# Reading a minibinder's interface with a DUF930 protein

The surface this binder covers on its target, a DUF930 domain-containing protein, runs from leucine- and alanine-bearing helices, across a strand, to a loop rich in glycine and proline. The 92-residue minibinder lays helix 2 across it, flanked by helices 1 and 3.

Target: MVAPTVMLSQKALADPRSRQARTSLATLDGSERMVQLCNLEALEQIHAWNAGFDPELVVPYATRNETVSAATVTAEGAAFRSHDAWYGLSFECRLGGGGRQVVAFRFHVGDAIPPARWADLGLPSGPGLD

Starting design: DEEERRRLRERLEEFEEAFFDIRESLRRGGEFSRLDLFFIRNLFAAYLRVLRDFDGSSDERDAAYRDFAGYSSPDDLLAFIVDFVREYRRRR

Predicted starting complex, target first:
Amino acid sequence: MVAPTVMLSQKALADPRSRQARTSLATLDGSERMVQLCNLEALEQIHAWNAGFDPELVVPYATRNETVSAATVTAEGAAFRSHDAWYGLSFECRLGGGGRQVVAFRFHVGDAIPPARWADLGLPSGPGLD
Amino acid sequence: DEEERRRLRERLEEFEEAFFDIRESLRRGGEFSRLDLFFIRNLFAAYLRVLRDFDGSSDERDAAYRDFAGYSSPDDLLAFIVDFVREYRRRR
């Protein structure tokens, strides 16, 4: 597990160009808002960890369902899409501020997932693959 | 369970309303960042997961789930999403 000491999602959301993202998050129920904040933190942390990754989608439930508690989202069988390929991901995400701010995050980037497995895992392969 | 079905329906409606609001913002000339695109993609993935829990799988839902992440333009992605939501509502 990689355990960054600086959380990145709140800074990303504070960007004036992210106004629609902030508005949309405010309308979600608490559980879904927590998951989406953790997905955003994962996107930012993965890119910061290795700039060769440019995540465009995080699915917290690829091989296992995520677990959501009052203050934590754990995704042991997640995946993320970067540059038209899917990679394994696991993360542990803790939230404060009533579930509105990520305060701790740990993650592991796994291997590339073979394309033959994408449909079985429910991973979008999309027209972006041309 | 009827109570669980009601909760799922409410969640679906929240997503659907969010998609319509986002598209209206784009039509009014709103600028969309790559972060907004990431968020829209993740919201639609979550929507389709809840839809599967509510109505089960269908060819239309499975095709949408396979294809949506490949759209790189907010206009194209939101048009795809809204068309899907409208078609689903028509069948209900």

Nothing here is made or measured; all structures and binding effects are predictions. Each trial mutates the template, the best design so far. Residues belong to the binder unless marked as the target's.

## Helix 2 and its flanks

Problem 1. F39 lies against target A21, S24, L25, L28 and Q36. N42 touches target L57 and hydrogen-bonds to target N39 and the V58 backbone. Would I regret ordering F39P+N42L?

Solution. Probably; predicted binding gets far worse. The binder has no reliable placement. Proline likely disrupts helix 2, and leucine cannot make asparagine's side-chain hydrogen bonds, so either could be responsible.

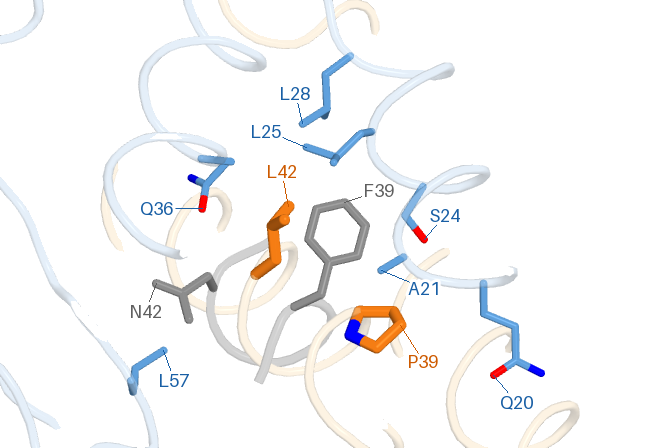
F39P+N42L, with old side chains gray, new ones orange, and target residues including A21, L25, Q36 and L57 blue. In every panel, a dashed line is a polar contact in that particular model; the text follows the consensus of the predictions, so the two can differ.

Problem 2. L35 rests on target A12 and L40. Is this binder improved by L35M?

Solution. It appears not; predicted binding hardly changes. Methionine touches the same partners, suggesting that one hydrophobic chain can stand in for the other.

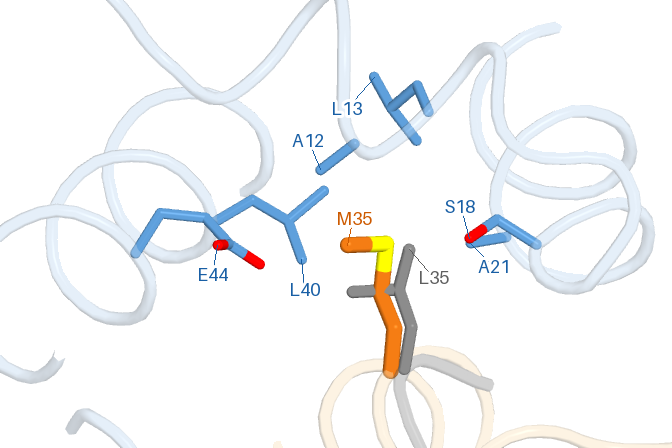
L35M near target A12, L13 and L40.

Problem 3. In helix 3, Y65 touches target G122 and P124, hydrogen-bonding to the former's backbone. G70 grazes target R81, G126 and P127. Is Y65L+G70Y affinity-enhancing, affinity-reducing or neutral?

Solution. Neutral, as modelled. L65 keeps the packing without the hydrogen bond, and Y70 leans on target G126 and P127. That bond may be dispensable, or the mutations may offset each other.

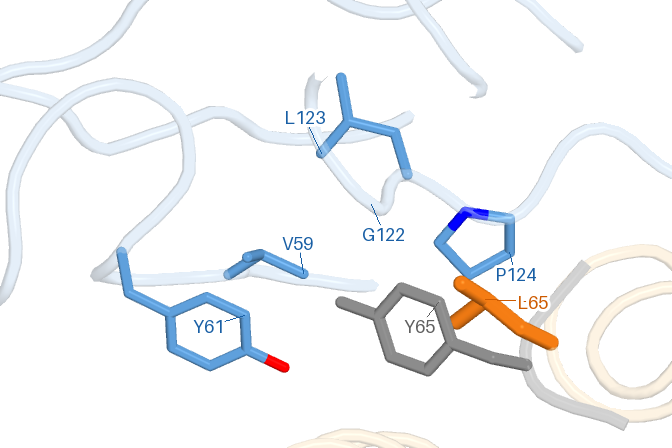
Y65L near target G122 and P124.

Problem 4. L35 contacts target A12 and L40, while the backbone of A45, further along helix 2, hydrogen-bonds to target Y61. Is L35F+A45R an order I'd regret?

Solution. Probably; computed binding gets worse. No trustworthy arrangement of the complex emerges, so contacts cannot tell us why.

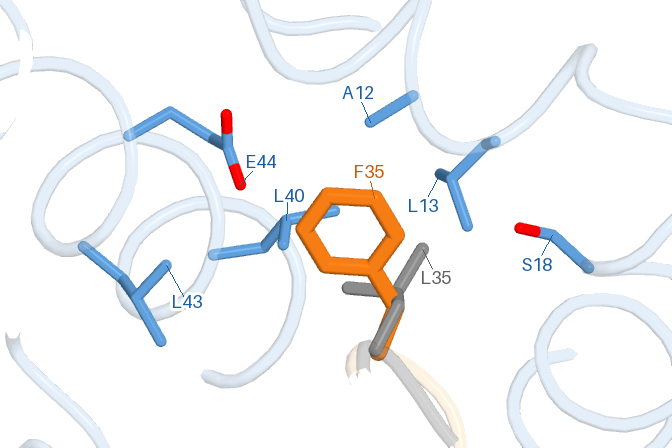
L35F near target A12, L13 and L40.

Problem 5. In helix 1, E14 sits near target D29, another negative charge. G70 only brushes target R81, G126 and P127. Does E14S+G70L improve the binder?

Solution. Apparently not; the prediction stays about level. S14 skims target T27, L28 and D29, L70 meets target G126 and P127, and R41 reaches target E56. Removing the like-charge pair while adding this loop contact seems to buy little.

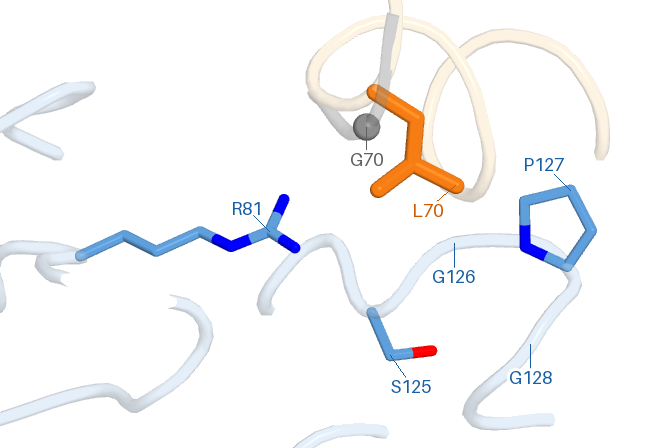
G70L near target R81, G126 and P127.

## The start of helix 2 and the loop before it

Problem 6. F38 spans the target's N39, L40 and L43 on a helix and its E56, L57 and V58 on a strand. How would you classify F38L: enhancing, reducing or neutral?

Solution. Affinity-enhancing by a large predicted margin, and this becomes the template. L38 touches only target L43 and E56. However, S33 gains hydrogen bonds to target S18 and the R17 backbone, and L35 reaches target L13, while A45 loses its bond to target Y61. The smaller side chain plausibly lets this end of the helix settle better.

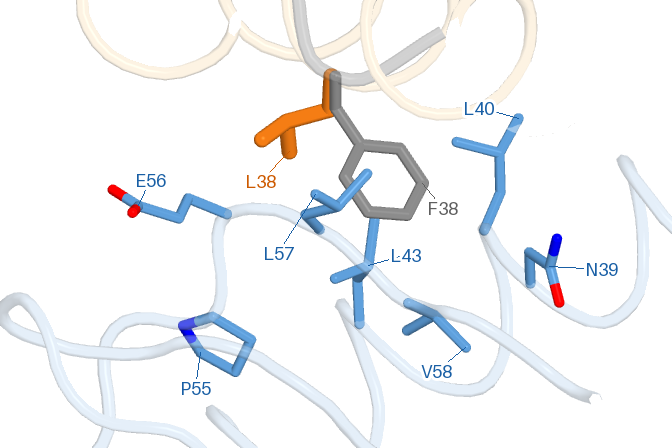
F38L among target N39, L40, L43 and E56.

Problem 7. F32, in the loop, lies on target Q20, and L38 on target L43 and E56. Would I be sorry to order F32E+L38W?

Solution. Probably; modelled binding is far worse. E32 scarcely reaches target R17. W38 adds target N39 and L40, and A45 regains its bond, but S33's new hydrogen bonds vanish, as does R34's salt bridge to target D54. Renewed bulk may undo the better seating, though F32E could contribute.

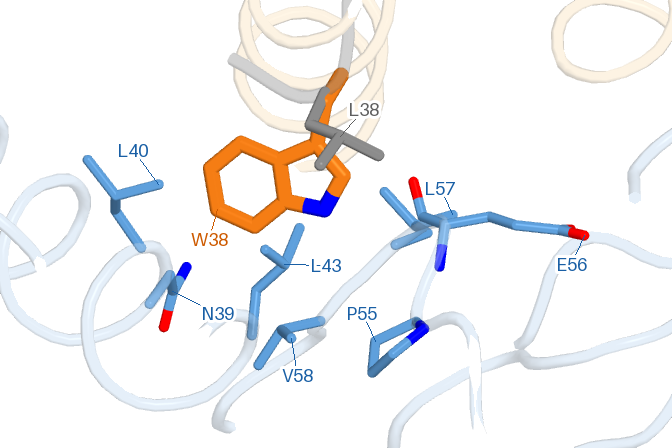
L38W among target N39, L40, L43 and E56.

Problem 8. F15, in helix 1, rests against target E32, and F32 against target Q20. Is the binder improved by F15S+F32Y?

Solution. It appears so; predicted binding improves, and both mutations join the template. S15 has no lasting contact, while Y32's backbone hydrogen-bonds to target R17. E14 now nestles against target L28 and D29, bonding to the latter's backbone. Neither new side chain makes these contacts, so the pair may work by adjusting the fit.

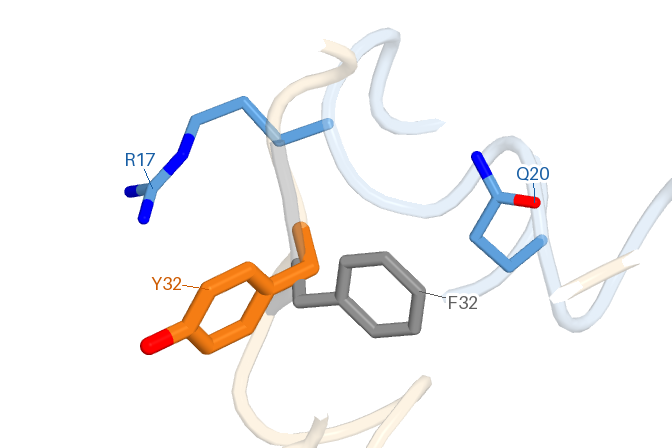
F32Y beside target R17 and Q20.

## Along the face of helix 2

Problem 9. Binder L43 presses on target E32 and Q36, which A46 only just reaches. Does L43P+A46K enhance affinity, reduce it or leave it alone?

Solution. It sharply reduces predicted affinity. P43 touches target L28, E32 and Q36. K46 forms a salt bridge with target E32, but R11 loses its own, and E14 loses its bond to target D29. Proline lacks the amide hydrogen a helix needs, making it a likely but unproven culprit.

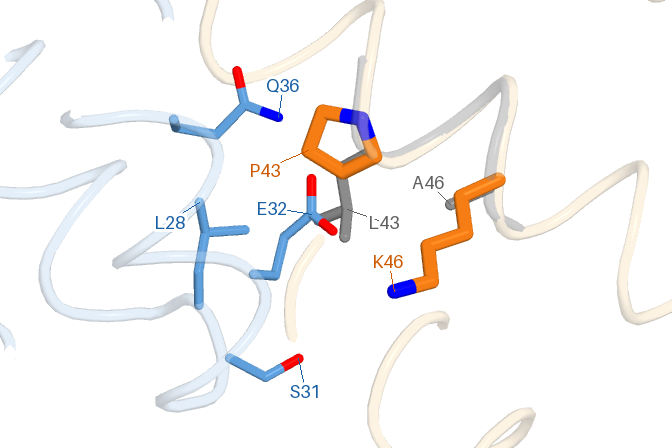
L43P+A46K near target L28, E32 and Q36, with the old binder overlaid on the new pose.

Problem 10. R41 touches target L129 and holds target E56 through a salt bridge and a bond to its backbone. G70 shares a backbone hydrogen bond with target P127. Would I regret ordering R41N+G70F?

Solution. Probably; expected binding falls steeply. N41 keeps the hydrogen bond and touches target L57 but loses the salt bridge, and F70 finds no stable partner. Either the lost charge pair or the lost loop bond could matter.

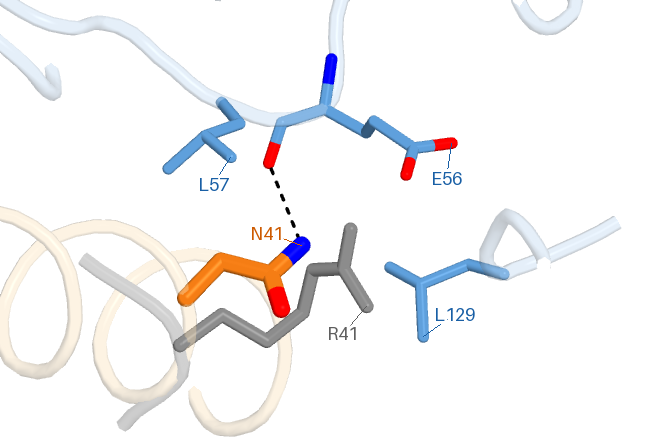
R41N beside target E56, L57 and L129.

Problem 11. L26, in helix 1, leans on target Q20, and F39 covers target A21, S24, L25, L28, Q36 and L40. Does L26Q+F39L make a better binder?

Solution. It appears not; predicted binding worsens greatly. Q26 makes no persistent contact, and L39 no longer reaches target S24 or L28. Leucine may be too small for this broad patch, although its effect is not isolated.

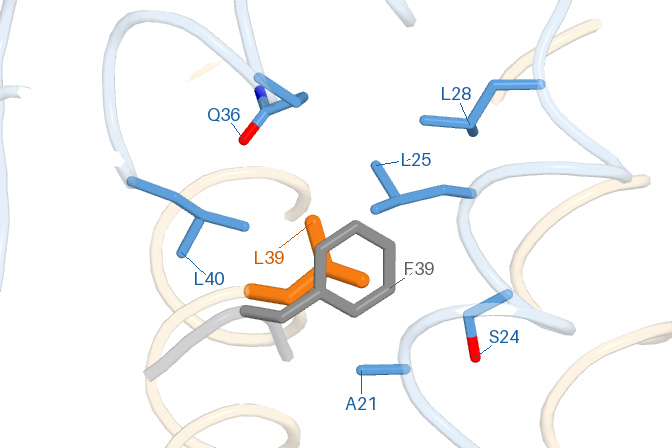
F39L among target A21, S24, L25 and L28.

Problem 12. L35 touches target A12, L13 and L40, while Y65 engages target G122 and P124. Which class fits L35W+Y65H: enhancing, reducing or neutral?

Solution. Affinity-reducing, by prediction. H65 preserves tyrosine's contacts, and W35 adds target S18, A21, R22 and L25. Yet S25 and Y32 lose their hydrogen bonds to target Q20 and R17, respectively. Tryptophan may win its space at its neighbours' expense.

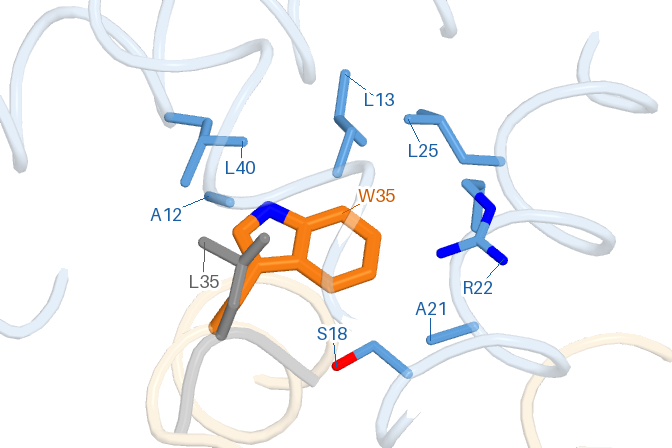
L35W among target A12, L13, R22 and L40.

## The helix 1 edge

Problem 13. A18 makes glancing contact with target S24. Is A18L something I'd regret ordering?

Solution. Probably; modelled binding gets worse. L18 settles on target S24 and L28, while E14 loses its hold on target L28 and D29. The larger side chain seems to displace a more useful interaction.

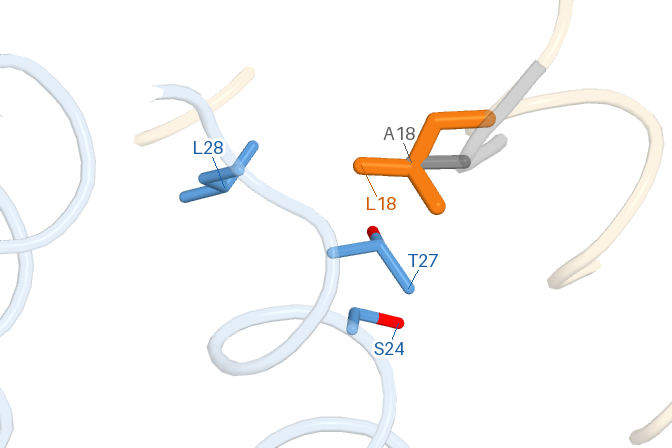
A18L beside target S24, T27 and L28.

Problem 14. E14 lies along target L28 and D29, bonding to the latter's backbone, and A46 grazes target E32 and Q36. Is the template improved by E14D+A46Q?

Solution. It appears not; computed binding worsens. D14 keeps the hydrogen bond but loses the packing, and its charge sits close to target D29. Q46 makes only faint contacts. The shorter acid may fit less well, though Q46 could share the blame.

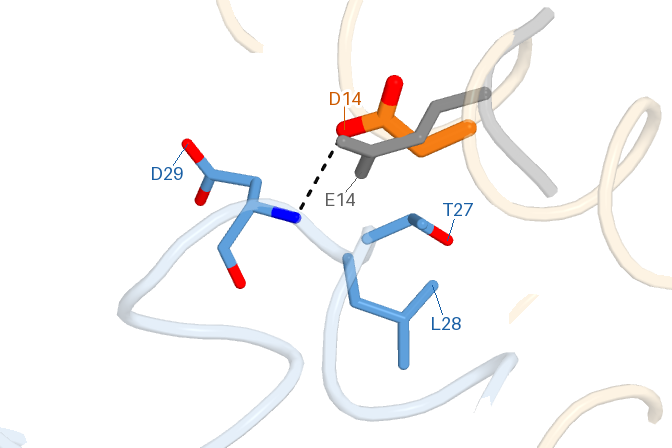
E14D beside target T27, L28 and D29.

Problem 15. S25 hydrogen-bonds to target R19 and Q20. Is S25A affinity-enhancing, affinity-reducing or neutral?

Solution. Neutral in the prediction. A25 merely brushes target Q20, and R34 gains a bond to the target's P55 backbone. Serine's bonds may be worth little because water can replace them.

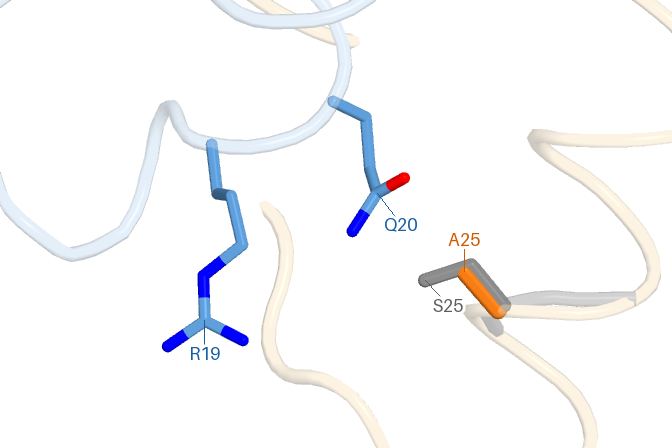
S25A beside target R19 and Q20.

## Across helices 2 and 3

Problem 16. L35 still sits on target A12, L13 and L40, and Y65 on target G122 and P124. Would I regret an order for L35F+Y65F?

Solution. Not really; predicted binding is about unchanged. F35 adds target S9, A21 and E44, while F65 retains only target P124. Phenylalanine thus seems tolerable at 35, which casts suspicion on A45R in trial 4, although the templates differ.

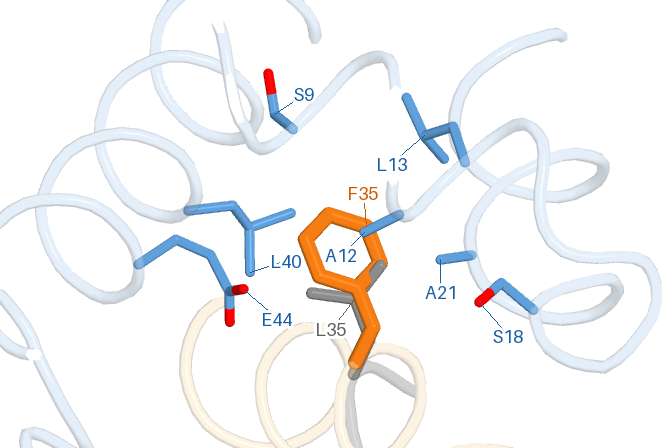
L35F among target S9, A12, L40 and E44.

Problem 17. L38 contacts target L43 and E56. Y65 lies against target G122 and P124, bonding to the former's backbone. Is this binder improved by L38K+Y65N?

Solution. It appears so; predicted binding improves, and both mutations are kept. K38 retains leucine's partners, adding a salt bridge to target D54 and a hydrogen bond to the target's P55 backbone. Binder N65 keeps only the bond to target G122. A45 regains target Y61, while N42 loses contacts with target Q36 and L57. Lysine plausibly suits this site by combining a slim hydrocarbon stem with a positive tip, but neither mutation is tried alone.

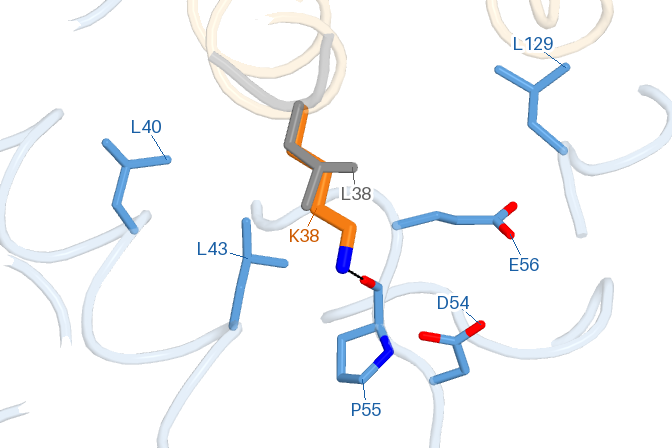
L38K among target L43, D54, P55 and E56.

## The whole interface

The best design comes from trial 17. It carries F15S+F32Y+F38K+Y65N relative to the start and is predicted to bind far better.

Final design: DEEERRRLRERLEESEEAFFDIRESLRRGGEYSRLDLKFIRNLFAAYLRVLRDFDGSSDERDAANRDFAGYSSPDDLLAFIVDFVREYRRRR

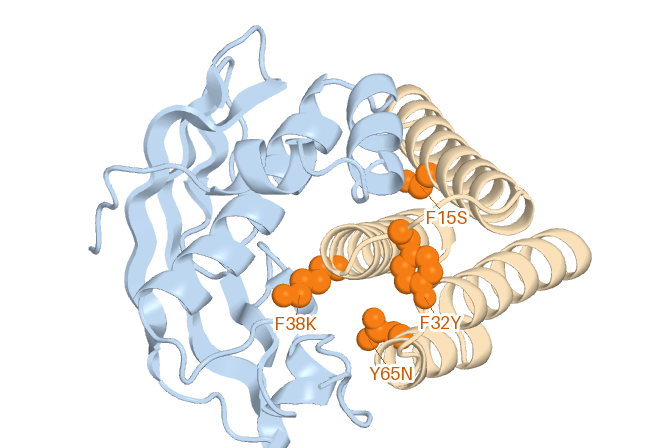
The final complex, with the target pale blue, the binder pale orange, and side chains that differ from the start as orange spheres.

What does this target want? The predictions favor an interface carried by helix 2, with hydrophobic side chains facing the target's helices: phenylalanine at 39, leucine at 43, and leucine, methionine or phenylalanine at 35. The clearest lesson is at 38, where leucine beats phenylalanine despite touching less, and the best design has a lysine reaching target D54. Around this core, positive R11, R34, R41 and R49 pair with target E32, D54, E56 and E66, while E14, S33, D36 and N42 hydrogen-bond to the target's backbone. Position 18 does better small, whereas 25 and 65 tolerate change.

The predictions disfavor aromatic bulk at 38 and leucine at 18. On the weaker evidence of paired mutations, they also argue against proline in helix 2, tryptophan at 35, arginine at 45, and shortening E14, F39 or R41. A larger side chain is best judged by what it costs its neighbours as well as by what it touches.